# Tuning a nanobody against a SEC-C domain-containing protein

The target is a bacterial SEC-C domain-containing protein: MAASDPCPCGRGERFGSCCGAMHAGAEAPTAERLMRARYSAFVVGDADFLLASWHPGTRPDASEFELEADTKWLRLLVEATELGGPFDQTGTVTFAAIGRTSEGRFEQREHSRFLRGGSTGWQYVDGDSMD

The starting nanobody, numbered sequentially along its chain: QVQLVETGGGLVQTGGSLRLSCKASGRDFSFYTFGWFRQAPGKERDFVAKILASGDSITYADSVKGRFTISRDNASNMVYLLMNNLKPEDTAVYYCAAKKRGLWVTARPDDFSYWGQGTQVTVSS

The predicted pose of the binder on its target:
């Protein structure tokens, strides 16, 4: 993905000045921004960013972690946030990711939990799948 | 949502074979990753094998690699575990588990949302 491409996260910015900047080392200022950067990392296959932005207490071993490589991710919708602002210590993001495979379209919805910290500014802890 | 029912467990002699079946009922079978886990008395649930929703990405625990084969049949909504060259150490309750496809999957039980009730496999010496 080129820096001039639209960012997959759907904020209306170019990748290089949006999620790409966080992949390159900028800290996420909010839990929502970290979640969007993680989504974009799944789209581009940046496993290093995904592991670095994962809370150490919940991070999978690199050998156990797999991406669903046959998915074309179409759209990210952020449906709600609770806390997660620039001065908060915790936050949640509820989102829907819409994808497509040869079997058709599908939707993943999750209520994700985040903690402030780490080199990425915020870190993903875990989440609950929603249908 | 998906409901899972395992069958095919039983008593078998060392060196024998069994095939476990997992019937998945509910919608969107082809969008689920499935796994097999096992639990011996007094132990934690251990990963055995998983097969991603794409169908071609398969992972085995080292202890069963080369002896066990996971497969899926989207037409019949079935997941299988063919277990060859069984050993007494393979004695456990075997569970089928499912997770709707998403951005990632691991081999951890906590990543799987739906579980069957289990089927007992006992390997005698």
């Amino acid at each position: 993905m080129a820096a001039s491409d639209p960012c997959p996260c759907g904020r209306g910015e170019r990748f290089g000045s949006c999620c790409g900047a966080m992949h390159a080392g900028a800290e996420a200022p909010t839990a929502e921004r970290l979640m969007r950067a993680r989504y974009s990392a799944f789209v581009v296959g940046d496993a290093d960013f995904l592991l670095a932005s994962w809370h150490p207490g919940t991070r999978p071993d690199a050998s156990e972690f797999e991406l669903e490589a046959d998915t074309k991710w179409l759209r990210l919708l952020v449906e709600a946030t609770e806390l997660g602002g620039p001065f908060d210590q915790t936050g949640t993001v509820t989102f829907a990711a819409i994808g497509r495979t040869s079997e058709g379209r599908f939707e993943q919805r999750e209520h994700s939990r985040f903690l402030r910290g780490g080199s990425t500014g915020w870190q993903y802890v875990d989440g609950d799948s929603m249908d | 949502q998906v409901q899972l029912v395992e069958t095919g467990g039983g008593l078998v002699q060392t060196g024998g074979s069994l095939r476990l079946s997992c019937k998945a009922s509910g919608r969107d079978f082809s969008f689920y990753t499935f796994g097999w886990f096992r639990q011996a008395p007094g132990k934690e649930r251990d990963f055995v094998a998983k097969i991603l929703a794409s169908g071609d990405s398969i992972t085995y625990a080292d202890s069963v690699k080369g002896r066990f084969t996971i497969s899926r049949d989207n037409a019949s909504n079935m997941v299988y575990l063919l277990m060859n060259n069984l050993k007494p150490e393979d004695t456990a309750v075997y569970y089928c588990a499912a997770k709707k496809r998403g951005l990632w999957v691991t081999a951890r039980p906590d990543d799987f949302s739906y579980w069957g009730q289990g089927t007992q496999v006992t390997v005698s010496s």

Every structure and every effect on binding here is a computational prediction, not a measurement.

1. True or false: swapping the binder's glycine 102 to leucine beats the starting sequence? Prediction: false, it falls far behind. Gly102, in CDR3, only grazes the target's Glu68, Trp73 and Gln108, yet with leucine there the complex cannot be modelled confidently. The site may lack room for a side chain, or the loop may need glycine's flexibility. The start remains the parent sequence.

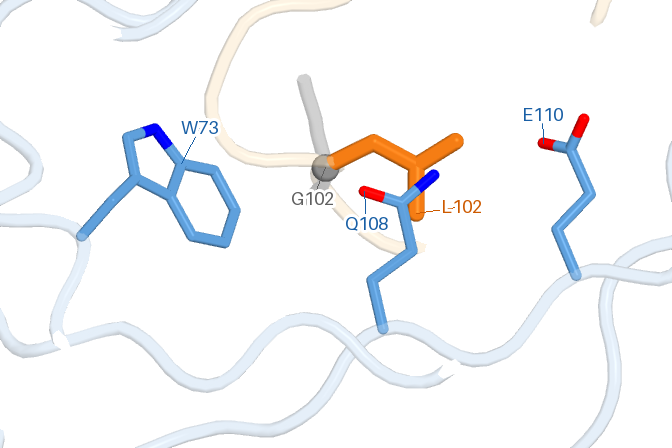
Glycine 102 to leucine, overlaid on the earlier design's pose near target Trp73, Gln108 and Glu110, with the old side chain gray, the new one orange and target residues blue. The close-ups each come from a single predicted structure, whose polar contacts are dashed; the description keeps to bonds found in a majority of the models.

2. Does swapping the binder's tryptophan 104 to tyrosine improve recognition of the target? Prediction: yes, recognition improves. Trp104, in CDR3, rests against an aromatic patch formed by the target's Phe42, Trp54, Phe65 and Tyr124. Tyrosine gives up Tyr124 and keeps the rest. The smaller ring may sit more comfortably, though the contacts alone don't explain the gain. This variant becomes the parent sequence.

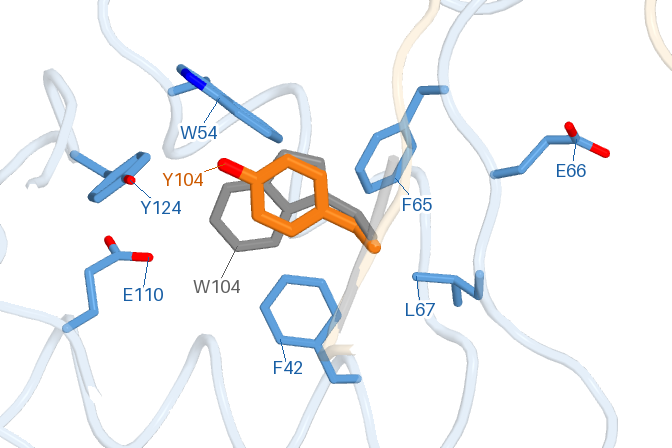
Tryptophan 104 to tyrosine, with target Phe42, Trp54, Phe65 and Tyr124.

3. Is binding preserved when the binder's CDR2 takes two swaps, alanine 53 to aspartate and threonine 59 to isoleucine? Prediction: no, it is reduced. In the parent sequence, Ala53 brushes the target's Glu68 and Thr59 hydrogen bonds to its Glu66. The variant has no reliable modelled placement. Aspartate could repel Glu68, and isoleucine lacks threonine's hydroxyl, so either might be responsible. Neither is kept.

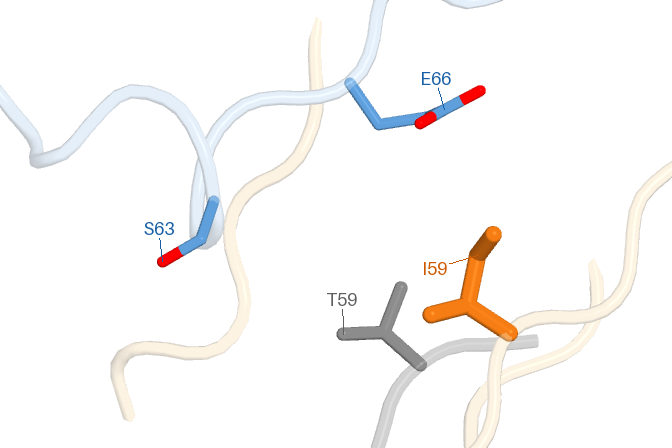
Threonine 59 to isoleucine, with target Ser63 and Glu66.

4. Is the nanobody a worse binder after swapping its glycine 102 to glutamate? Prediction: yes, much worse. Glycine lies lightly against the target's Glu68, Trp73, Phe106 and Gln108, while glutamate leaves the binding arrangement uncertain. Repulsion from Glu68 could contribute, but uncharged leucine also fared badly, which suggests a problem of space or backbone shape. Glycine stays.

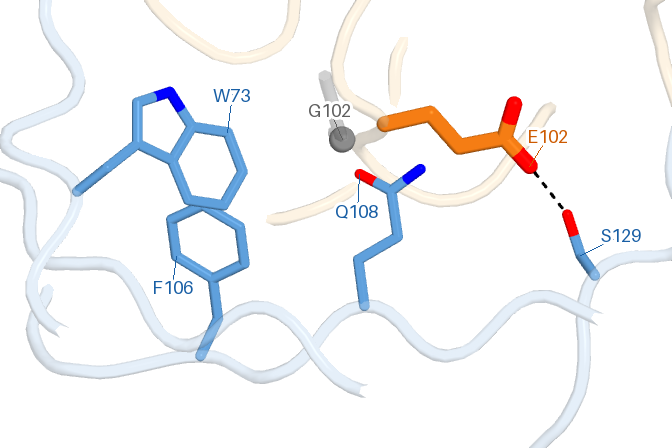
Glycine 102 to glutamate, with target Trp73, Phe106 and Gln108.

5. True or false: swapping the binder's leucine 52 to phenylalanine outperforms the parent sequence? Prediction: false, it underperforms. Leu52, in CDR2, lies against the target's Glu66 and Glu68. Phenylalanine also reaches the target's Leu67, but the binder's Ser57 loses its hydrogen bond to Glu66. The bulkier ring may disturb the polar contacts around it, and the swap is dropped.

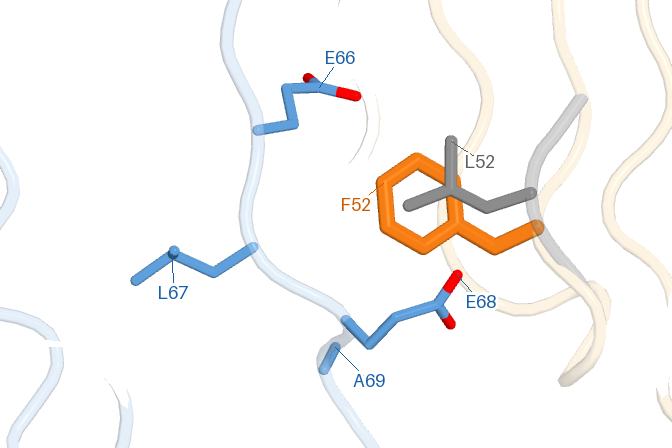
Leucine 52 to phenylalanine, with target Glu66, Leu67 and Glu68.

6. Does swapping the binder's leucine 103 to glutamate improve recognition? Prediction: no, recognition worsens. Leu103, in CDR3, occupies a largely hydrophobic pocket lined by the target's Tyr39, Phe42, Trp73, Phe95, Ala97 and Gln108. Glutamate loses touch with Tyr39, Phe95 and Ala97. A backbone hydrogen bond to the target's Glu68 appears, and the binder's Tyr104 reaches the target's Leu67, but these probably cannot repay the cost of putting a charge in an oily pocket. Leucine stays.

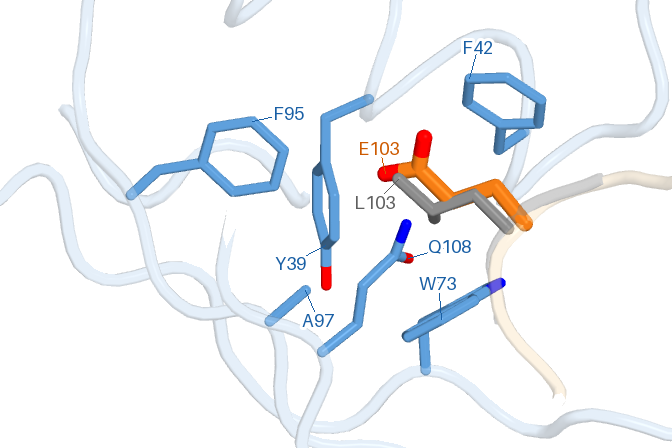
Leucine 103 to glutamate, with target Tyr39, Phe42, Trp73 and Phe95.

7. Is binding preserved with the binder's leucine 103 swapped to phenylalanine and alanine 107 to threonine? Prediction: preserved and greatly improved. Phe103 meets the same pocket residues as leucine, plausibly filling the aromatic space better, and trades a backbone hydrogen bond to the target's Gln108 for one to its Glu68. Further along CDR3, Ala107 simply leaned on the target's Glu64, whereas Thr107 adds hydrogen bonds to it through both backbone and side chain.

Nearby, the binder's Gly102 gains a backbone hydrogen bond to Glu68 and Tyr104 reaches the target's Leu67, while the binder's Thr33 and Thr59 lose their bonds to Glu68 and Glu66. The credit cannot be divided between the swaps, and both enter the parent sequence.

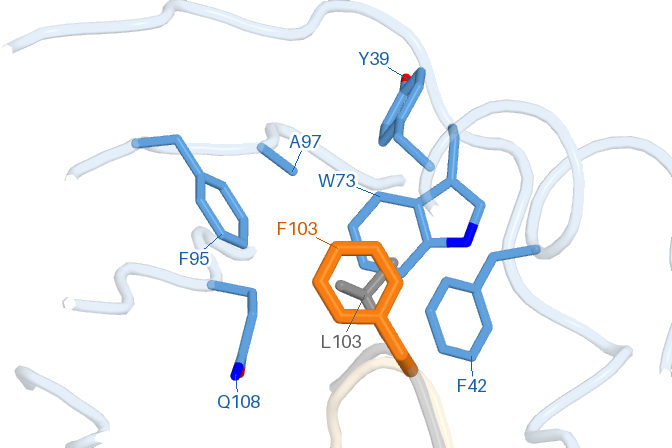
Leucine 103 to phenylalanine, with target Tyr39, Phe42, Trp73 and Phe95.

8. Is the nanobody a worse binder after swapping its lysine 50 to asparagine and arginine 101 to leucine? Prediction: yes, by a wide margin. Lys50, in CDR2, forms a salt bridge with the target's Glu66, while asparagine makes no lasting contact. Arg101, in CDR3, pairs with the target's Glu68 and Asp70 and hydrogen bonds to its Thr71. Leucine merely rests against Glu68 and Phe106. Stripping positive charge from opposite this acidic stretch is the likely cause, though each swap's share is unknown. Both are discarded.

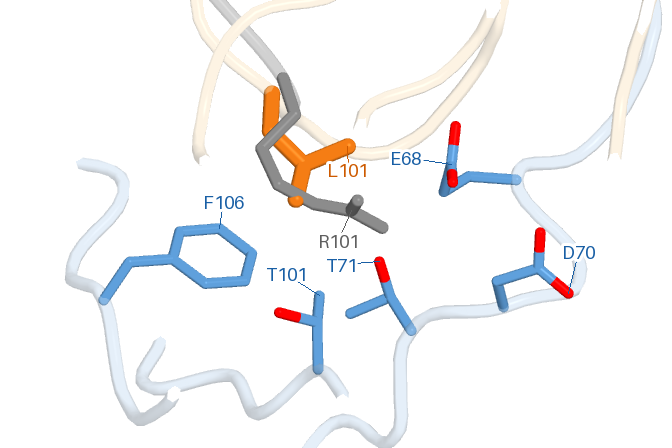
Arginine 101 to leucine, with target Glu68, Asp70, Thr71 and Phe106.

9. True or false: swapping the binder's lysine 50 to glutamate outperforms the parent sequence? Prediction: false, it does far worse. The salt bridge to the target's Glu66 disappears, and the binder's Leu52 and Ser54 lose their contacts with the target's Glu66, Glu68 and Asp70. Like charges probably push this part of CDR2 away. This single swap points to the value of a positive charge here, and lysine stays.

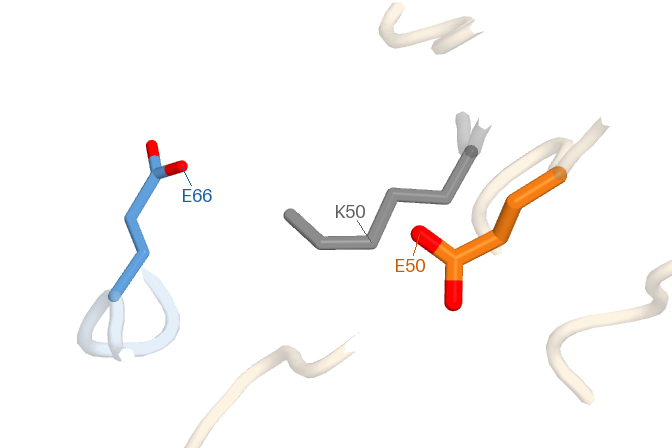
Lysine 50 to glutamate, with target Glu66.

10. Does recognition improve with the binder's aspartate 28 swapped to serine and tyrosine 104 to tryptophan? Prediction: no, it worsens. Position 28, in CDR1, has no persistent contact either way. Trp104 regains the target's Tyr124 but lets go of its Leu67, and the binder's Arg101 loses its salt bridge to the target's Glu68. This fits the earlier preference for tyrosine, although serine's role isn't isolated. The parent sequence is unchanged.

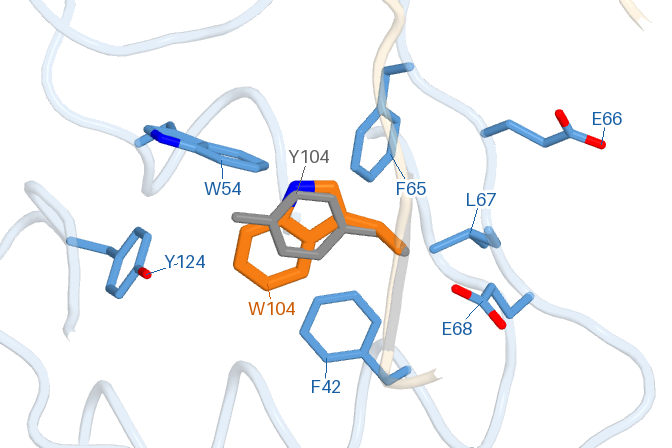
Tyrosine 104 to tryptophan, with target Phe42, Trp54, Phe65, Leu67 and Tyr124.

11. Is binding preserved with the binder's phenylalanine 103 swapped to isoleucine and arginine 108 to glutamine? Prediction: no, it drops sharply. In the parent sequence, Phe103 fills the pocket, while Arg108, also in CDR3, lies against the target's Pro60 and hydrogen bonds to the backbone of its Thr58. The variant yields no trustworthy complex. Isoleucine's branched shape may fit poorly, or glutamine may lack arginine's reach. Neither swap is kept.

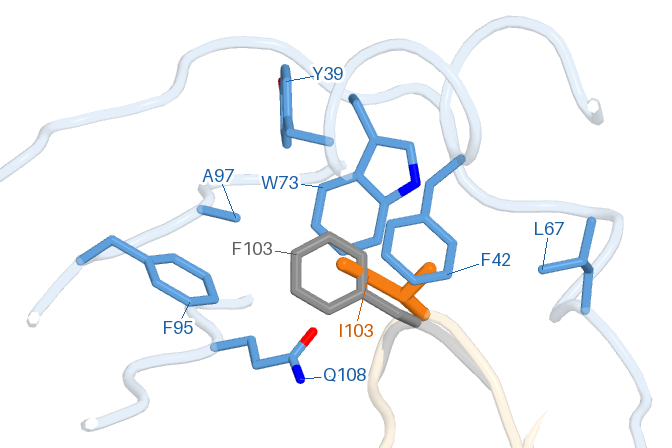
Phenylalanine 103 to isoleucine, with target Tyr39, Phe42, Trp73 and Phe95.

12. Is the nanobody a worse binder after swapping its glycine 102 to proline? Prediction: yes, far worse. Glycine's backbone hydrogen bond to the target's Glu68 is lost, and proline only skims Glu68, Trp73 and Gln108. The binder's Tyr114 gains a hydrogen bond to the target's Asp131, evidently too little to compensate. Proline is rigid and has no backbone NH, and together with leucine and glutamate it suggests that this spot needs a small, flexible residue. Glycine stays.

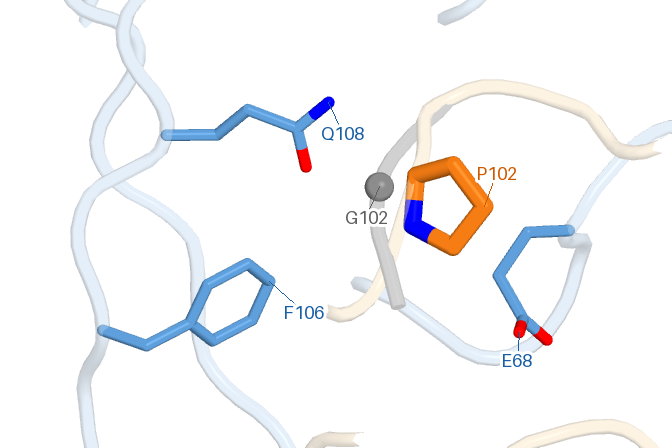
Glycine 102 to proline, with target Glu68, Phe106 and Gln108.

13. True or false: swapping the binder's serine 57 to histidine and tyrosine 104 to leucine beats the parent sequence? Prediction: false, it underperforms. His57, in CDR2, keeps serine's hydrogen bond to the target's Glu66 and also presses against it. Leu104 touches the target's Phe42, Trp54, Phe65 and Leu67, just as tyrosine does. The contacts don't explain the decline. Losing an aromatic ring is one possibility, but histidine could also be the cause. Both are dropped.

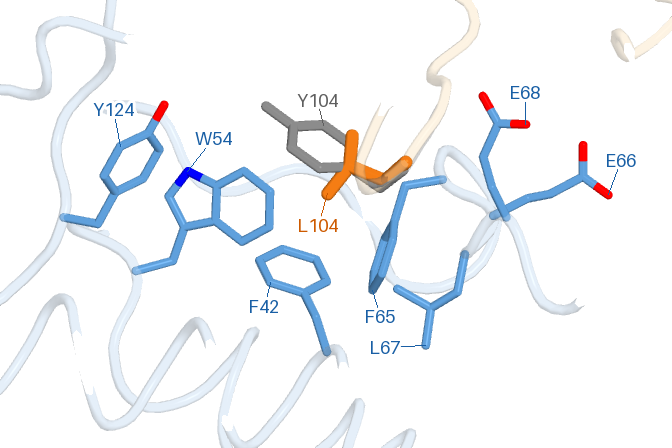
Tyrosine 104 to leucine, with target Phe42, Trp54, Phe65 and Leu67.

14. Does swapping the binder's tyrosine 114 to isoleucine improve recognition? Prediction: no, recognition is essentially unaffected. Tyr114, at the end of CDR3, has only a glancing contact with the target's Asp131, and isoleucine has none that persists. This edge of the interface seems to contribute little. The parent sequence keeps tyrosine.

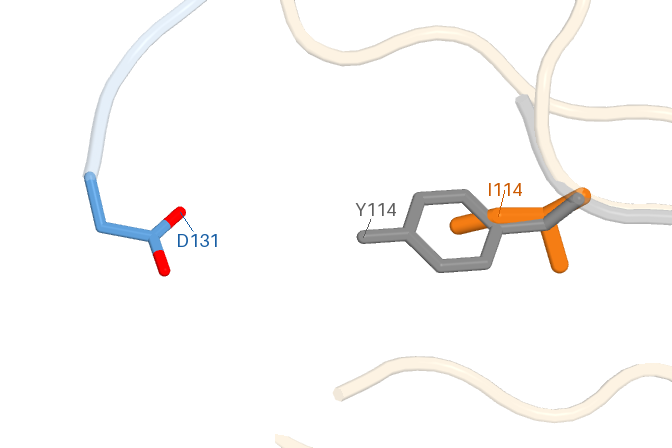
Tyrosine 114 to isoleucine, with target Asp131.

15. Is binding preserved when the binder's phenylalanine 103 is swapped to asparagine? Prediction: no, it is greatly reduced. Asparagine still touches the target's Phe42 and Trp73 and hydrogen bonds to its Gln108, but loses Tyr39, Phe95 and Ala97. The binder's Gly102 also loses its bond to the target's Glu68. A small polar side chain probably leaves the pocket underfilled, so phenylalanine stays.

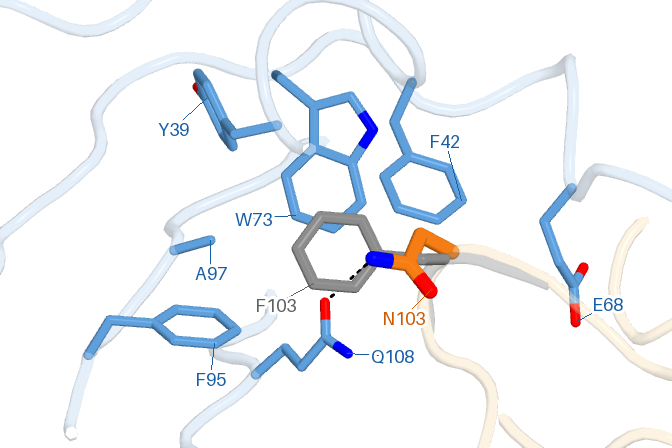
Phenylalanine 103 to asparagine, with target Tyr39, Phe42, Trp73, Phe95 and Gln108.

16. Is the nanobody a worse binder after swapping its threonine 33 to asparagine? Prediction: no, it binds better. In the parent sequence, Thr33 of CDR1 only just reaches the target's Glu68. Asparagine restores a hydrogen bond there, probably because its amide extends further. The binder's Val105 also settles against Glu68, while Tyr104 loses the target's Leu67. This variant becomes the parent sequence.

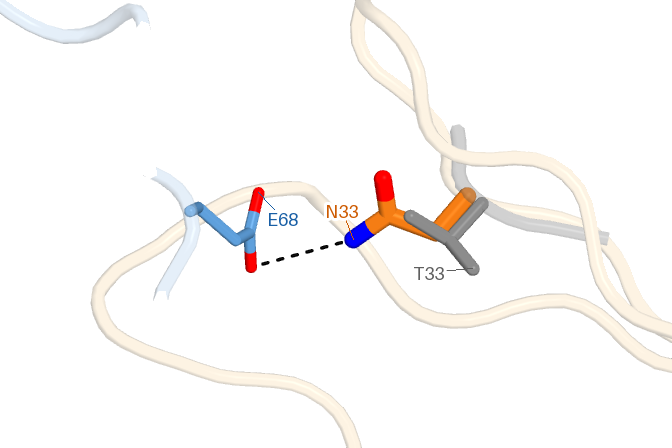
Threonine 33 to asparagine, with target Glu68.

17. True or false: swapping the binder's valine 105 to isoleucine outperforms the parent sequence? Prediction: false, the two roughly tie. Isoleucine loses valine's contact with the target's Glu68 but keeps the backbone hydrogen bond to its Glu66. This CDR3 position appears to work mainly through its backbone, pairing with the target's strand. Valine stays.

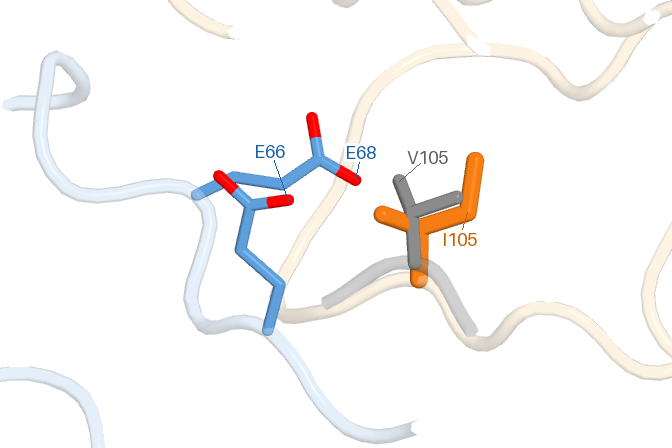
Valine 105 to isoleucine, with target Glu66 and Glu68.

18. Does swapping the binder's phenylalanine 103 to histidine improve recognition? Prediction: no, it worsens greatly. Histidine hydrogen bonds to the target's Gln108 but, like glutamate and asparagine, misses its Tyr39, Phe95 and Ala97. The binder's Arg101 also lets go of the target's Thr71 and Phe106, despite small gains elsewhere in the loop. A ring alone seems insufficient when it is smaller and polar. The swap is dropped.

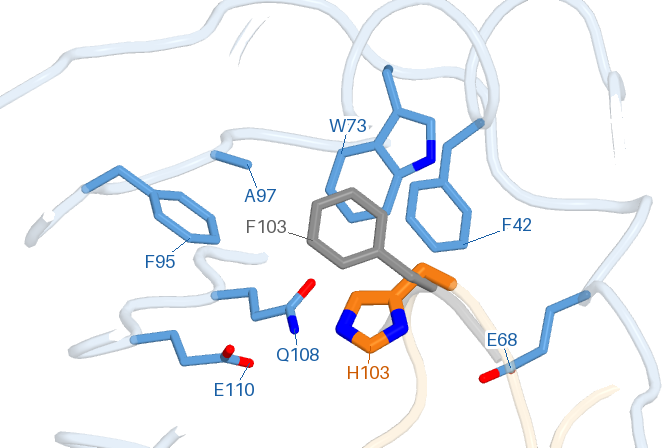
Phenylalanine 103 to histidine, with target Phe42, Trp73, Phe95, Ala97 and Gln108.

The best design is variant 16, which carries threonine 33 to asparagine, leucine 103 to phenylalanine, tryptophan 104 to tyrosine and alanine 107 to threonine. It has a confidently modelled interface and is predicted to bind far better than the start.

Its sequence: QVQLVETGGGLVQTGGSLRLSCKASGRDFSFYNFGWFRQAPGKERDFVAKILASGDSITYADSVKGRFTISRDNASNMVYLLMNNLKPEDTAVYYCAAKKRGFYVTTRPDDFSYWGQGTQVTVSS

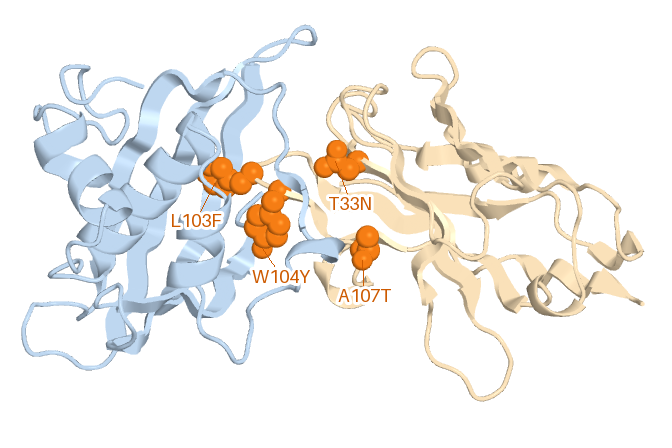
The whole final complex, with the target pale blue, the binder pale orange and side chains that differ from the start as orange spheres.

So what does this target want? The predictions favor a large nonpolar side chain at binder position 103, reaching the target's Tyr39, Phe95 and Ala97. Phenylalanine is the leading choice, although its gain came together with Thr107, which bonds to the target's Glu64. On either side of 103, they favor glycine at 102 and tyrosine at 104, the latter against the target's Phe42, Trp54 and Phe65.

Opposite the target's acidic Glu66, Glu68 and Asp70, the predictions favor positive charges and hydrogen bond donors: the binder's Lys50, Asn33 and probably Arg101. Backbone bonds from binder positions 102, 103, 105 and 107 help hold CDR3 in place, and isoleucine is tolerated at 105 and 114. The changes to avoid are polar or charged side chains at 103, added bulk or rigidity at 102, a large ring at 52 and a negative charge at 50.